Researcher: The target is bacterial acyl carrier protein: MSRDEILAKVRDILVDQLGVDANAVTLEASFQDDLNADSLDLVELIMELEDQFGVKITDEEAQTLSTVGAAVDFIAARV

The starting nanobody is: QVQLVESGGGSVQAGGSLRLSCAASGNTDGIDWMGWFRQGPGKEREGVASILVARGKAYYTDSVKGRFTISQDNAKNTIYLQMNSLKPEDTAMYFCAGLEELTTRPFDPELYDYWGRGTQVTVSS

In silico complex, binder last:
């Protein structure tokens, strides 16, 4: 799965779960600072990423995934 | 102090359905996740379904997706597991569990704080 395909799926998840504008979902966007995700939103996001991509993400790993790009890179390395 | 009591287990033929209930009592305000776990003969305890209590959002392991539904009734402090299209492989002791931690690993039984005594589900072929 290409990085672009992963980004497209991640963008769809964020638009659906957070109600953000698709154009706001850039690789540099911070989930909390730019996309206004709270703690519950982050847990739901991580769970949805695991479900959609078939990856496992520990709580410690999730703490390192602060931006869209970090999440895309994490997934790309494991799919 | 949280007590969890499961009910609804029993024997059913393959393809059948069962509905499990888990009544929670005591100080449940701190519970972030509620979940169903199971342990089959000669197997380790494994996650089945978990629900993020604040949002009512349900999550499932792959082996039960599309067949099982976890739900909650906050007015009764109760969660349910609707099990459809049951298979002999679903035979296990089923446990209700509660977790006072907001984690991204709600299927890890080692994290859970409270456990019921379990209810047996047996699926014959």
């Amino acid at each position: 799965m290409s990085r672009d395909e992963i980004l497209a799926k991640v963008r769809d998840i964020l638009v659906d779960q957070l109600g953000v504008d698709a154009n706001a979902v850039t690789l540099e966007a911070s989930f909390q600072d730019d996309l206004n995700a709270d703690s519950l939103d982050l847990v739901e996001l991580i769970m949805e990423l695991e479900d959609q991509f078939g990856v496992k993400i520990t709580d410690e790993e999730a703490q390192t995934l602060s931006t869209v790009g970090a999440a895309v890179d994490f997934i790309a390395a494991r799919v | 102090q949280v007590q969890l009591v499961e009910s609804g287990g029993g024997s059913v033929q393959a393809g059948g359905s069962l509905r499990l209930s888990c009544a929670a009592s005591g100080n449940t305000d701190g519970i972030d996740w509620m979940g169903w776990f199971r342990q089959g003969p000669g197997k380790e305890r494994e996650g089945v379904a978990s629900i993020l209590v604040a949002r009512g959002k349900a999550y499932y392991t792959d082996s039960v997706k599309g067949r099982f539904t976890i739900s909650q009734d906050n007015a009764k402090n109760t969660i349910y597991l609707q099990m459809n299209s049951l298979k002999p492989e679903d035979t296990a002791m089923y446990f209700c569990a509660g977790l006072e931690e907001l984690t991204t690993r709600p299927f890890d039984p080692e994290l859970y704080d409270y456990w019921g005594r379990g209810t047996q589900v047996t699926v014959s072929s």

Where do they meet?

Modeller: On a largely helical target surface, where hydrophobic L40, V43, I46 and M47 lie among acidic D38, D41, E44, E48, D51 and D59. All structures and outcomes here are predicted; none is measured. Numbering runs sequentially along each chain, without an antibody scheme.

Researcher: With that nanobody as the baseline, what about R55Y/R105Y? In CDR2, R55 forms salt bridges with target D38, D41 and E44; in CDR3, R105 grazes target T58 and D59.

Modeller: The design comes out behind in the prediction. Y55 hydrogen-bonds to target D41, Y105 to the backbone of target D59, and binder K57 pairs with target E48. These probably cannot repay losing positive charge beside so many acids.

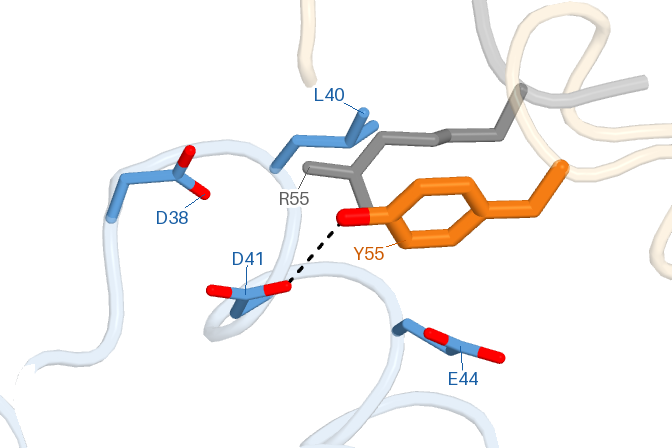
R55Y beside target D38, L40, D41 and E44, with the old side chain gray, the new one orange and target residues blue. The close-ups each come from a single predicted structure, whose polar contacts are dashed; the text counts only contacts that most of the models share.

Researcher: And W33F/R55K? W33, in CDR1, brushes target V43, while R55 holds that acidic cluster.

Modeller: This is expected to be a weaker binder. F33 still brushes V43, and K55 bridges to target D41 and E44 but not D38. Binder L52 also leaves target L40. Either edit could be responsible.

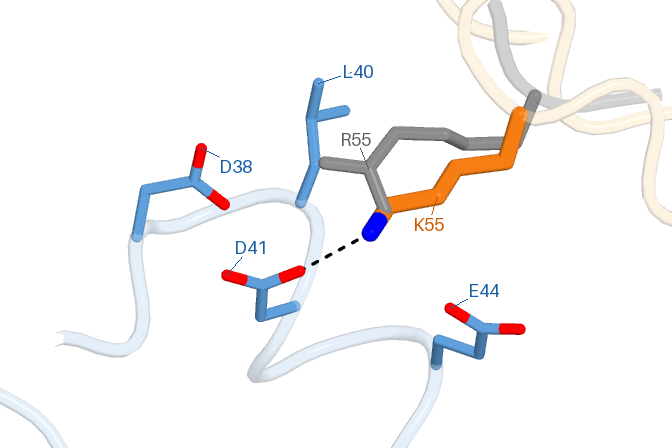
R55K with target D38, L40, D41 and E44.

Researcher: What about T103F/T104Y in CDR3? Both threonines hydrogen-bond to target D59, and T104 rests against target V43 and I46.

Modeller: It falls behind in the prediction. Both rings lie against D59, and Y104 reaches target A62, but only the backbone hydrogen bond survives. The small hydroxyl side chains seem to suit this carboxylate better.

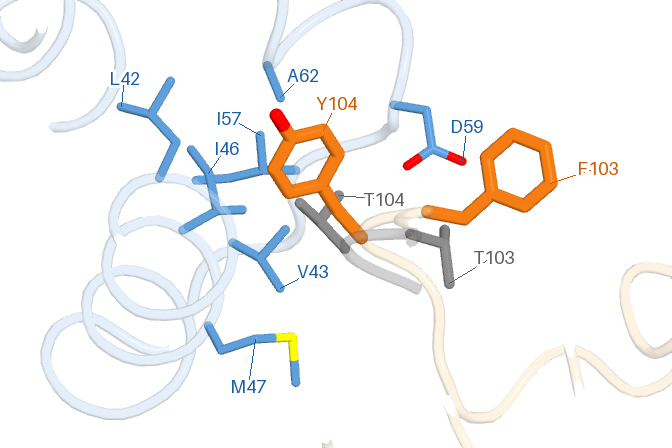
T103F/T104Y with target residues including V43, I46, D59 and A62.

Researcher: Y59R/L102H? The binder's Y59, in CDR2, covers target M47; its L102, in CDR3, sits against target S39, L40 and V43.

Modeller: A far weaker binder is expected, with no reliable pose to read contacts from. Charged or polar groups may be poor partners for these mostly greasy surfaces.

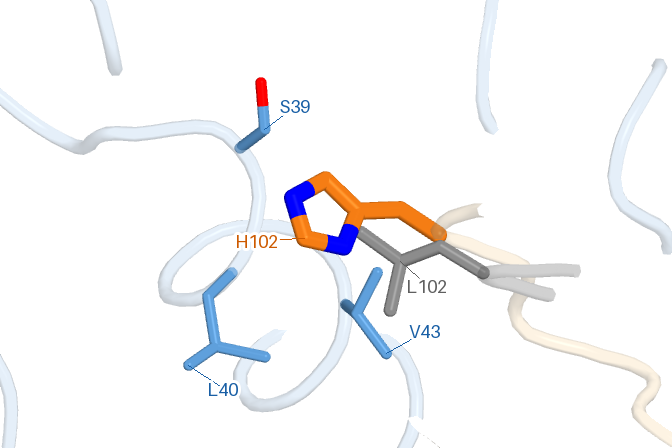
L102H with target S39, L40 and V43.

Researcher: Y59F/L102F/F107K changes the same positions, plus CDR3's F107, which skims target M47. How does it fare?

Modeller: It comes out far behind in the prediction, and its placement is uncertain. Crowding at binder position 102 or losing the ring at 107 might contribute, but neither is isolated.

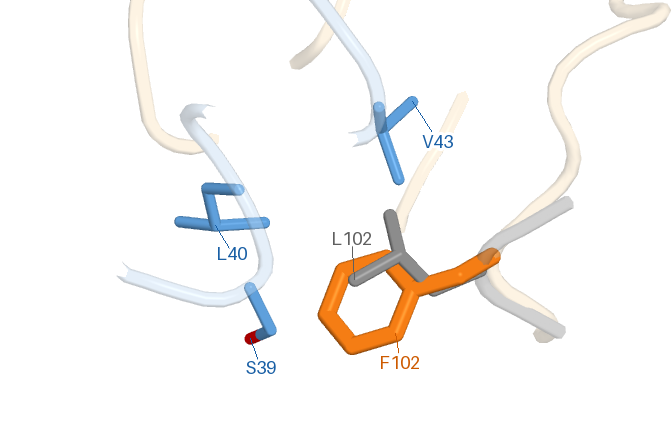
L102F with target S39, L40 and V43.

Researcher: And R105K/P106A in CDR3? R105 lightly touches target T58 and D59, and P106 leans on target M47.

Modeller: The prediction is about level, so the baseline stays. K105 settles against D59 and binder K57 pairs with target E48, while A106 hardly reaches M47. T103 and the T104 backbone in the binder lose their hydrogen bonds to D59. Gains and losses may cancel.

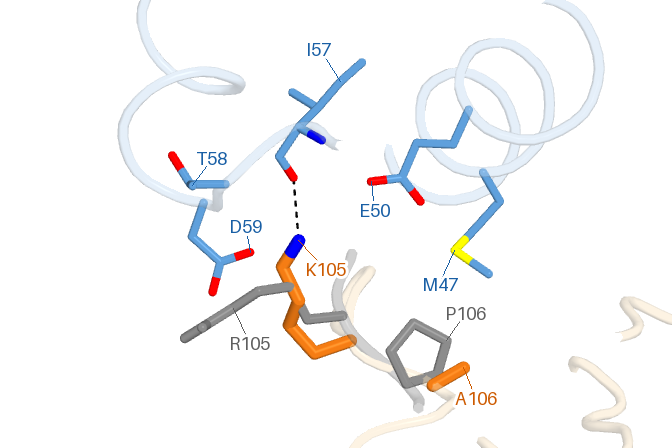
R105K/P106A with target M47, E50, I57, T58 and D59.

Researcher: W33I/T104K/P106L? W33 grazes target V43, T104 contacts target V43, I46 and D59, and P106 meets target M47.

Modeller: This is expected to be a much weaker binder. No dependable pose emerges, so contacts cannot explain it. Replacing both threonine and proline could reshape CDR3.

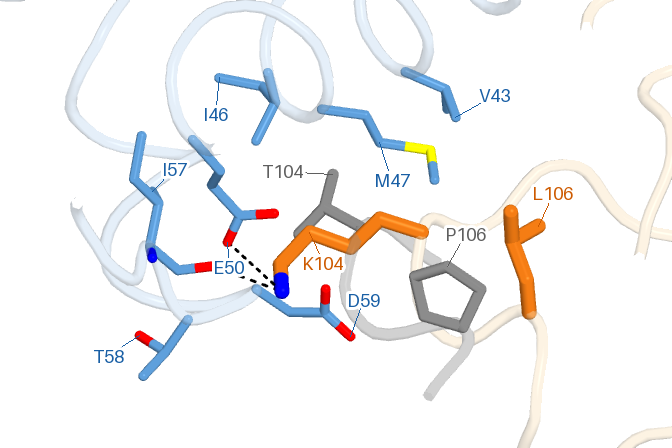
T104K/P106L with target residues including V43, I46, M47 and D59.

Researcher: What of R55H/T104R/R105Y? That changes the arginine at the target's acidic cluster and the CDR3 pair beside target D59.

Modeller: The prediction puts it behind. R104 forms salt bridges with target E50 and D59, and binder K57 with target E48. However, H55 trades its salt bridges for a hydrogen bond to target E44, and binder T103 releases D59. New ion pairs apparently do not offset the disruption.

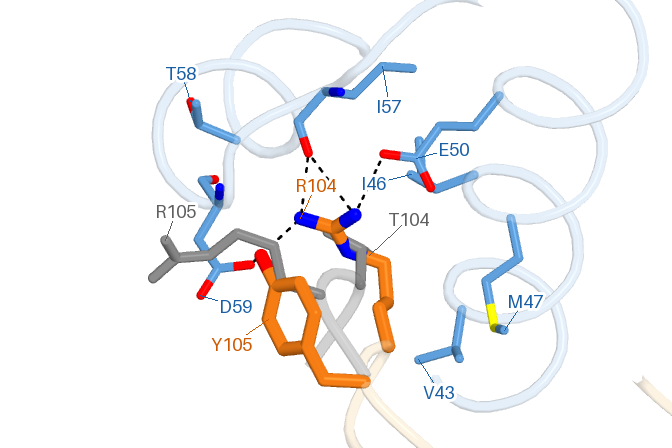
T104R/R105Y with target residues including E50, I57, T58 and D59.

Researcher: L52Q/L102N/R105L? CDR2's L52 lies against target L40 and E44, L102 covers target S39, L40 and V43, and R105 brushes target T58 and D59.

Modeller: It lands far behind in the prediction, without a trustworthy pose. Turning both leucines into amides plausibly strips hydrophobic cover from target L40.

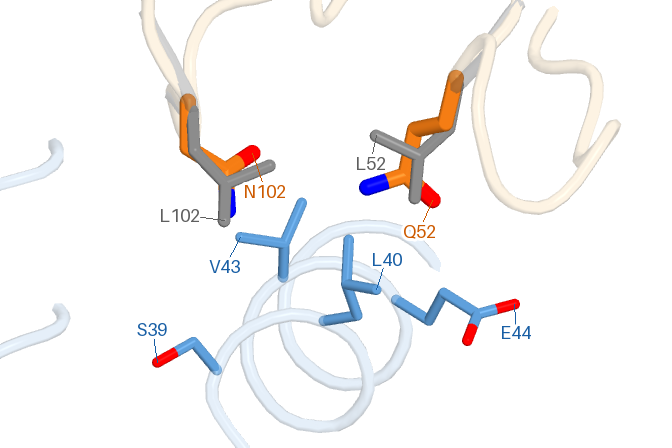
L52Q/L102N laid onto the baseline's pose, with target S39, L40, V43 and E44.

Researcher: And D32Y/K57R? D32, in CDR1, has no steady target contact; K57, in CDR2, just reaches target E44.

Modeller: This comes out ahead in the prediction and becomes the baseline. R57 forms a salt bridge with target E48, and Y32 grazes target L40. The bridge may help, as may removing a negative charge near an acidic target.

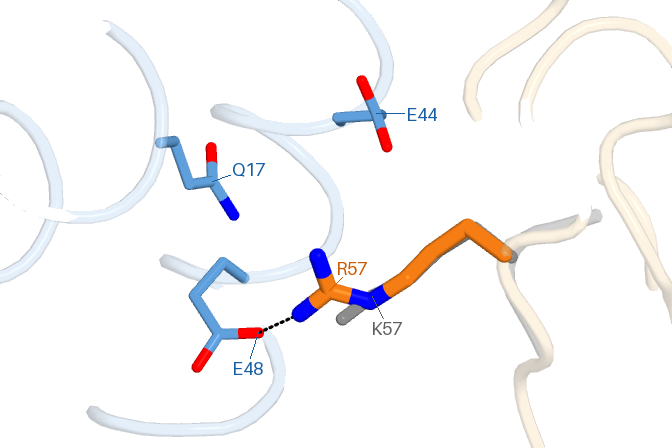
K57R with target Q17, E44 and E48.

Researcher: Y59N/T104M? Y59 covers target M47. T104 rests on target V43 and I46, hydrogen-bonding to target D59 and now the backbone of target I57.

Modeller: A weaker binder is expected. N59 still touches M47 and M104 reaches target A62, but threonine's side-chain hydrogen bonds disappear, a likely cost. Binder R57 also replaces framework K65 as the partner of target D51.

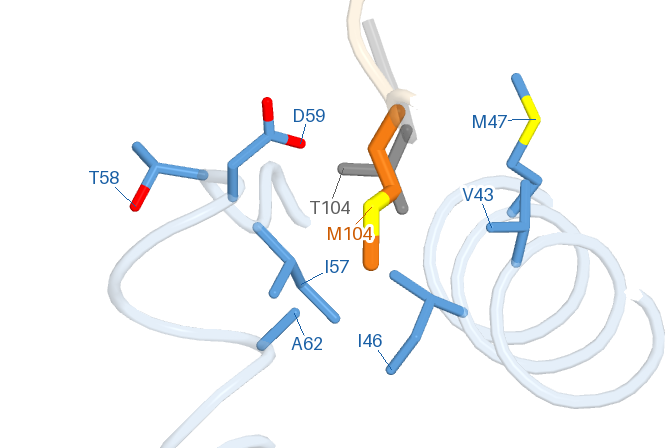
T104M with target residues including V43, I46, I57, D59 and A62.

Researcher: How about Y32F/R55F/T103Y? Y32 skims target L40, R55 bridges the acidic cluster, and T103 hydrogen-bonds to target D59.

Modeller: The design comes out far behind in the prediction and cannot be placed reliably. Rings may be poor substitutes for the charge and small hydroxyl facing those acids.

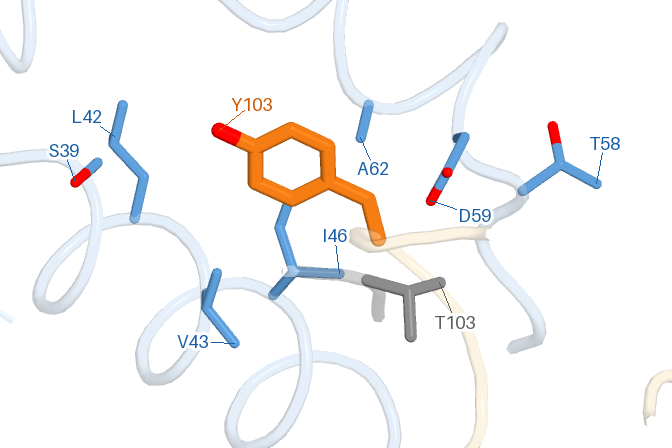
T103Y with target residues including S39, V43 and D59.

Researcher: L52Y/R57Y/P106Y? L52 touches target L40 and E44, R57 pairs with target E48, and P106 meets target M47.

Modeller: It is expected to be a far weaker binder, and no convincing pose appears. The tyrosines may be too bulky together, though no contacts confirm that.

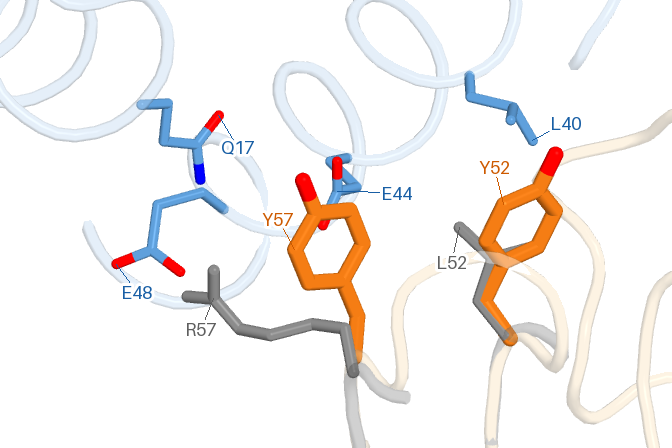
L52Y/R57Y laid onto the baseline's pose, with target Q17, L40, E44 and E48.

Researcher: W33I/L102F? In this baseline W33 rests on target M47, and L102 remains against target S39, L40 and V43.

Modeller: The prediction places it far behind, with the pose unresolved. Every design replacing L102 fares this way, suggesting that leucine's shape matters, although it never changes alone.

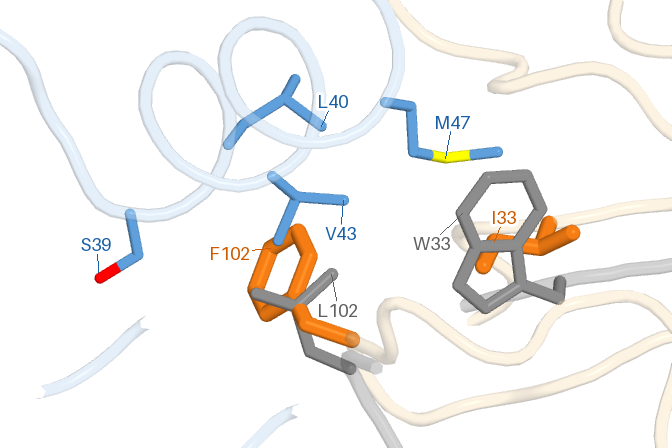
W33I/L102F with target S39, L40, V43 and M47.

Researcher: And R57S/E101L? R57 bridges to target E48, while CDR3's E101 sits near target D59.

Modeller: This is expected to be a stronger binder and becomes the baseline. S57 hydrogen-bonds to target E44, and L101 makes no steady contact. Relieving repulsion between E101 and D59 is a plausible reason, though serine may contribute. The E48 bridge appears dispensable.

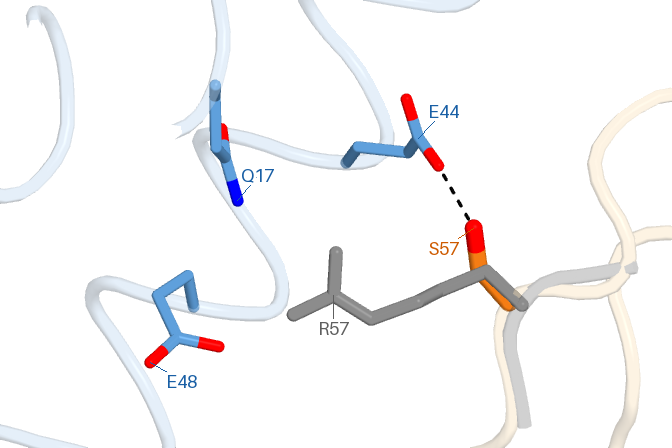
R57S with target Q17, E44 and E48.

Researcher: R55K/Y59F/R105G? R55 pairs with target D38, D41 and E44, Y59 covers target M47, and R105 grazes target I57, T58 and D59.

Modeller: It comes out ahead in the prediction, and the edits are kept. K55 retains the D41 and E44 bridges, F59 stays on M47, and G105 hardly touches D59. Binder Y32 and A54 settle onto target L40, which may explain the gain. R55K and Y59F also occur in designs that fall behind, so context seems to matter.

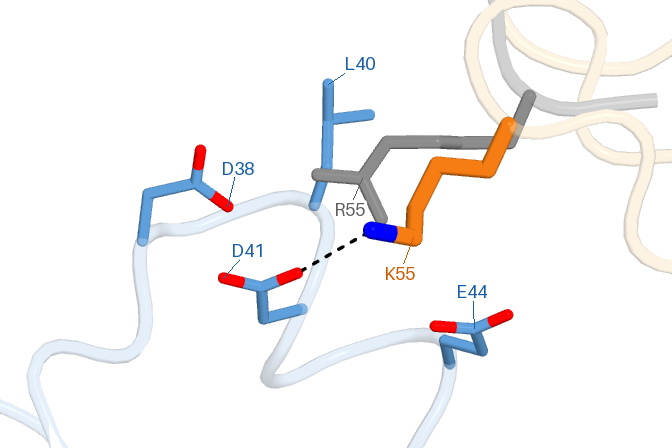
R55K with target D38, L40, D41 and E44.

Researcher: Which design is best overall?

Modeller: That one, which is expected to be a far stronger binder than the start. It carries D32Y/R55K/K57S/Y59F/E101L/R105G: QVQLVESGGGSVQAGGSLRLSCAASGNTDGIYWMGWFRQGPGKEREGVASILVAKGSAFYTDSVKGRFTISQDNAKNTIYLQMNSLKPEDTAMYFCAGLELLTTGPFDPELYDYWGRGTQVTVSS

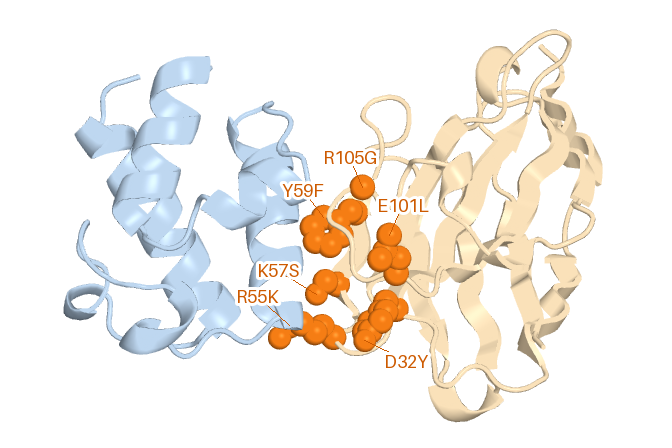
The whole final complex, with the target pale blue, the binder pale orange and side chains that differ from the start as orange spheres.

Researcher: What does this target want from a binder?

Modeller: The predictions favor hydrophobic cover for target L40, V43 and M47, supplied by binder Y32, W33, L52, A54, F59, L102 and P106. Around that patch, they favor a positive side chain at binder position 55 for target D41 and E44, with binder S57 also bonding to E44 and framework K65 pairing with target D51. Small hydroxyl side chains at binder positions 103 and 104 suit target D59.

Designs shedding the binder's acids at 32 and 101 come out ahead. The predictions argue against neutralizing position 55, enlarging T103 or T104, or replacing W33, L52 or L102. Because the edits always come in groups, each of these preferences is an inference.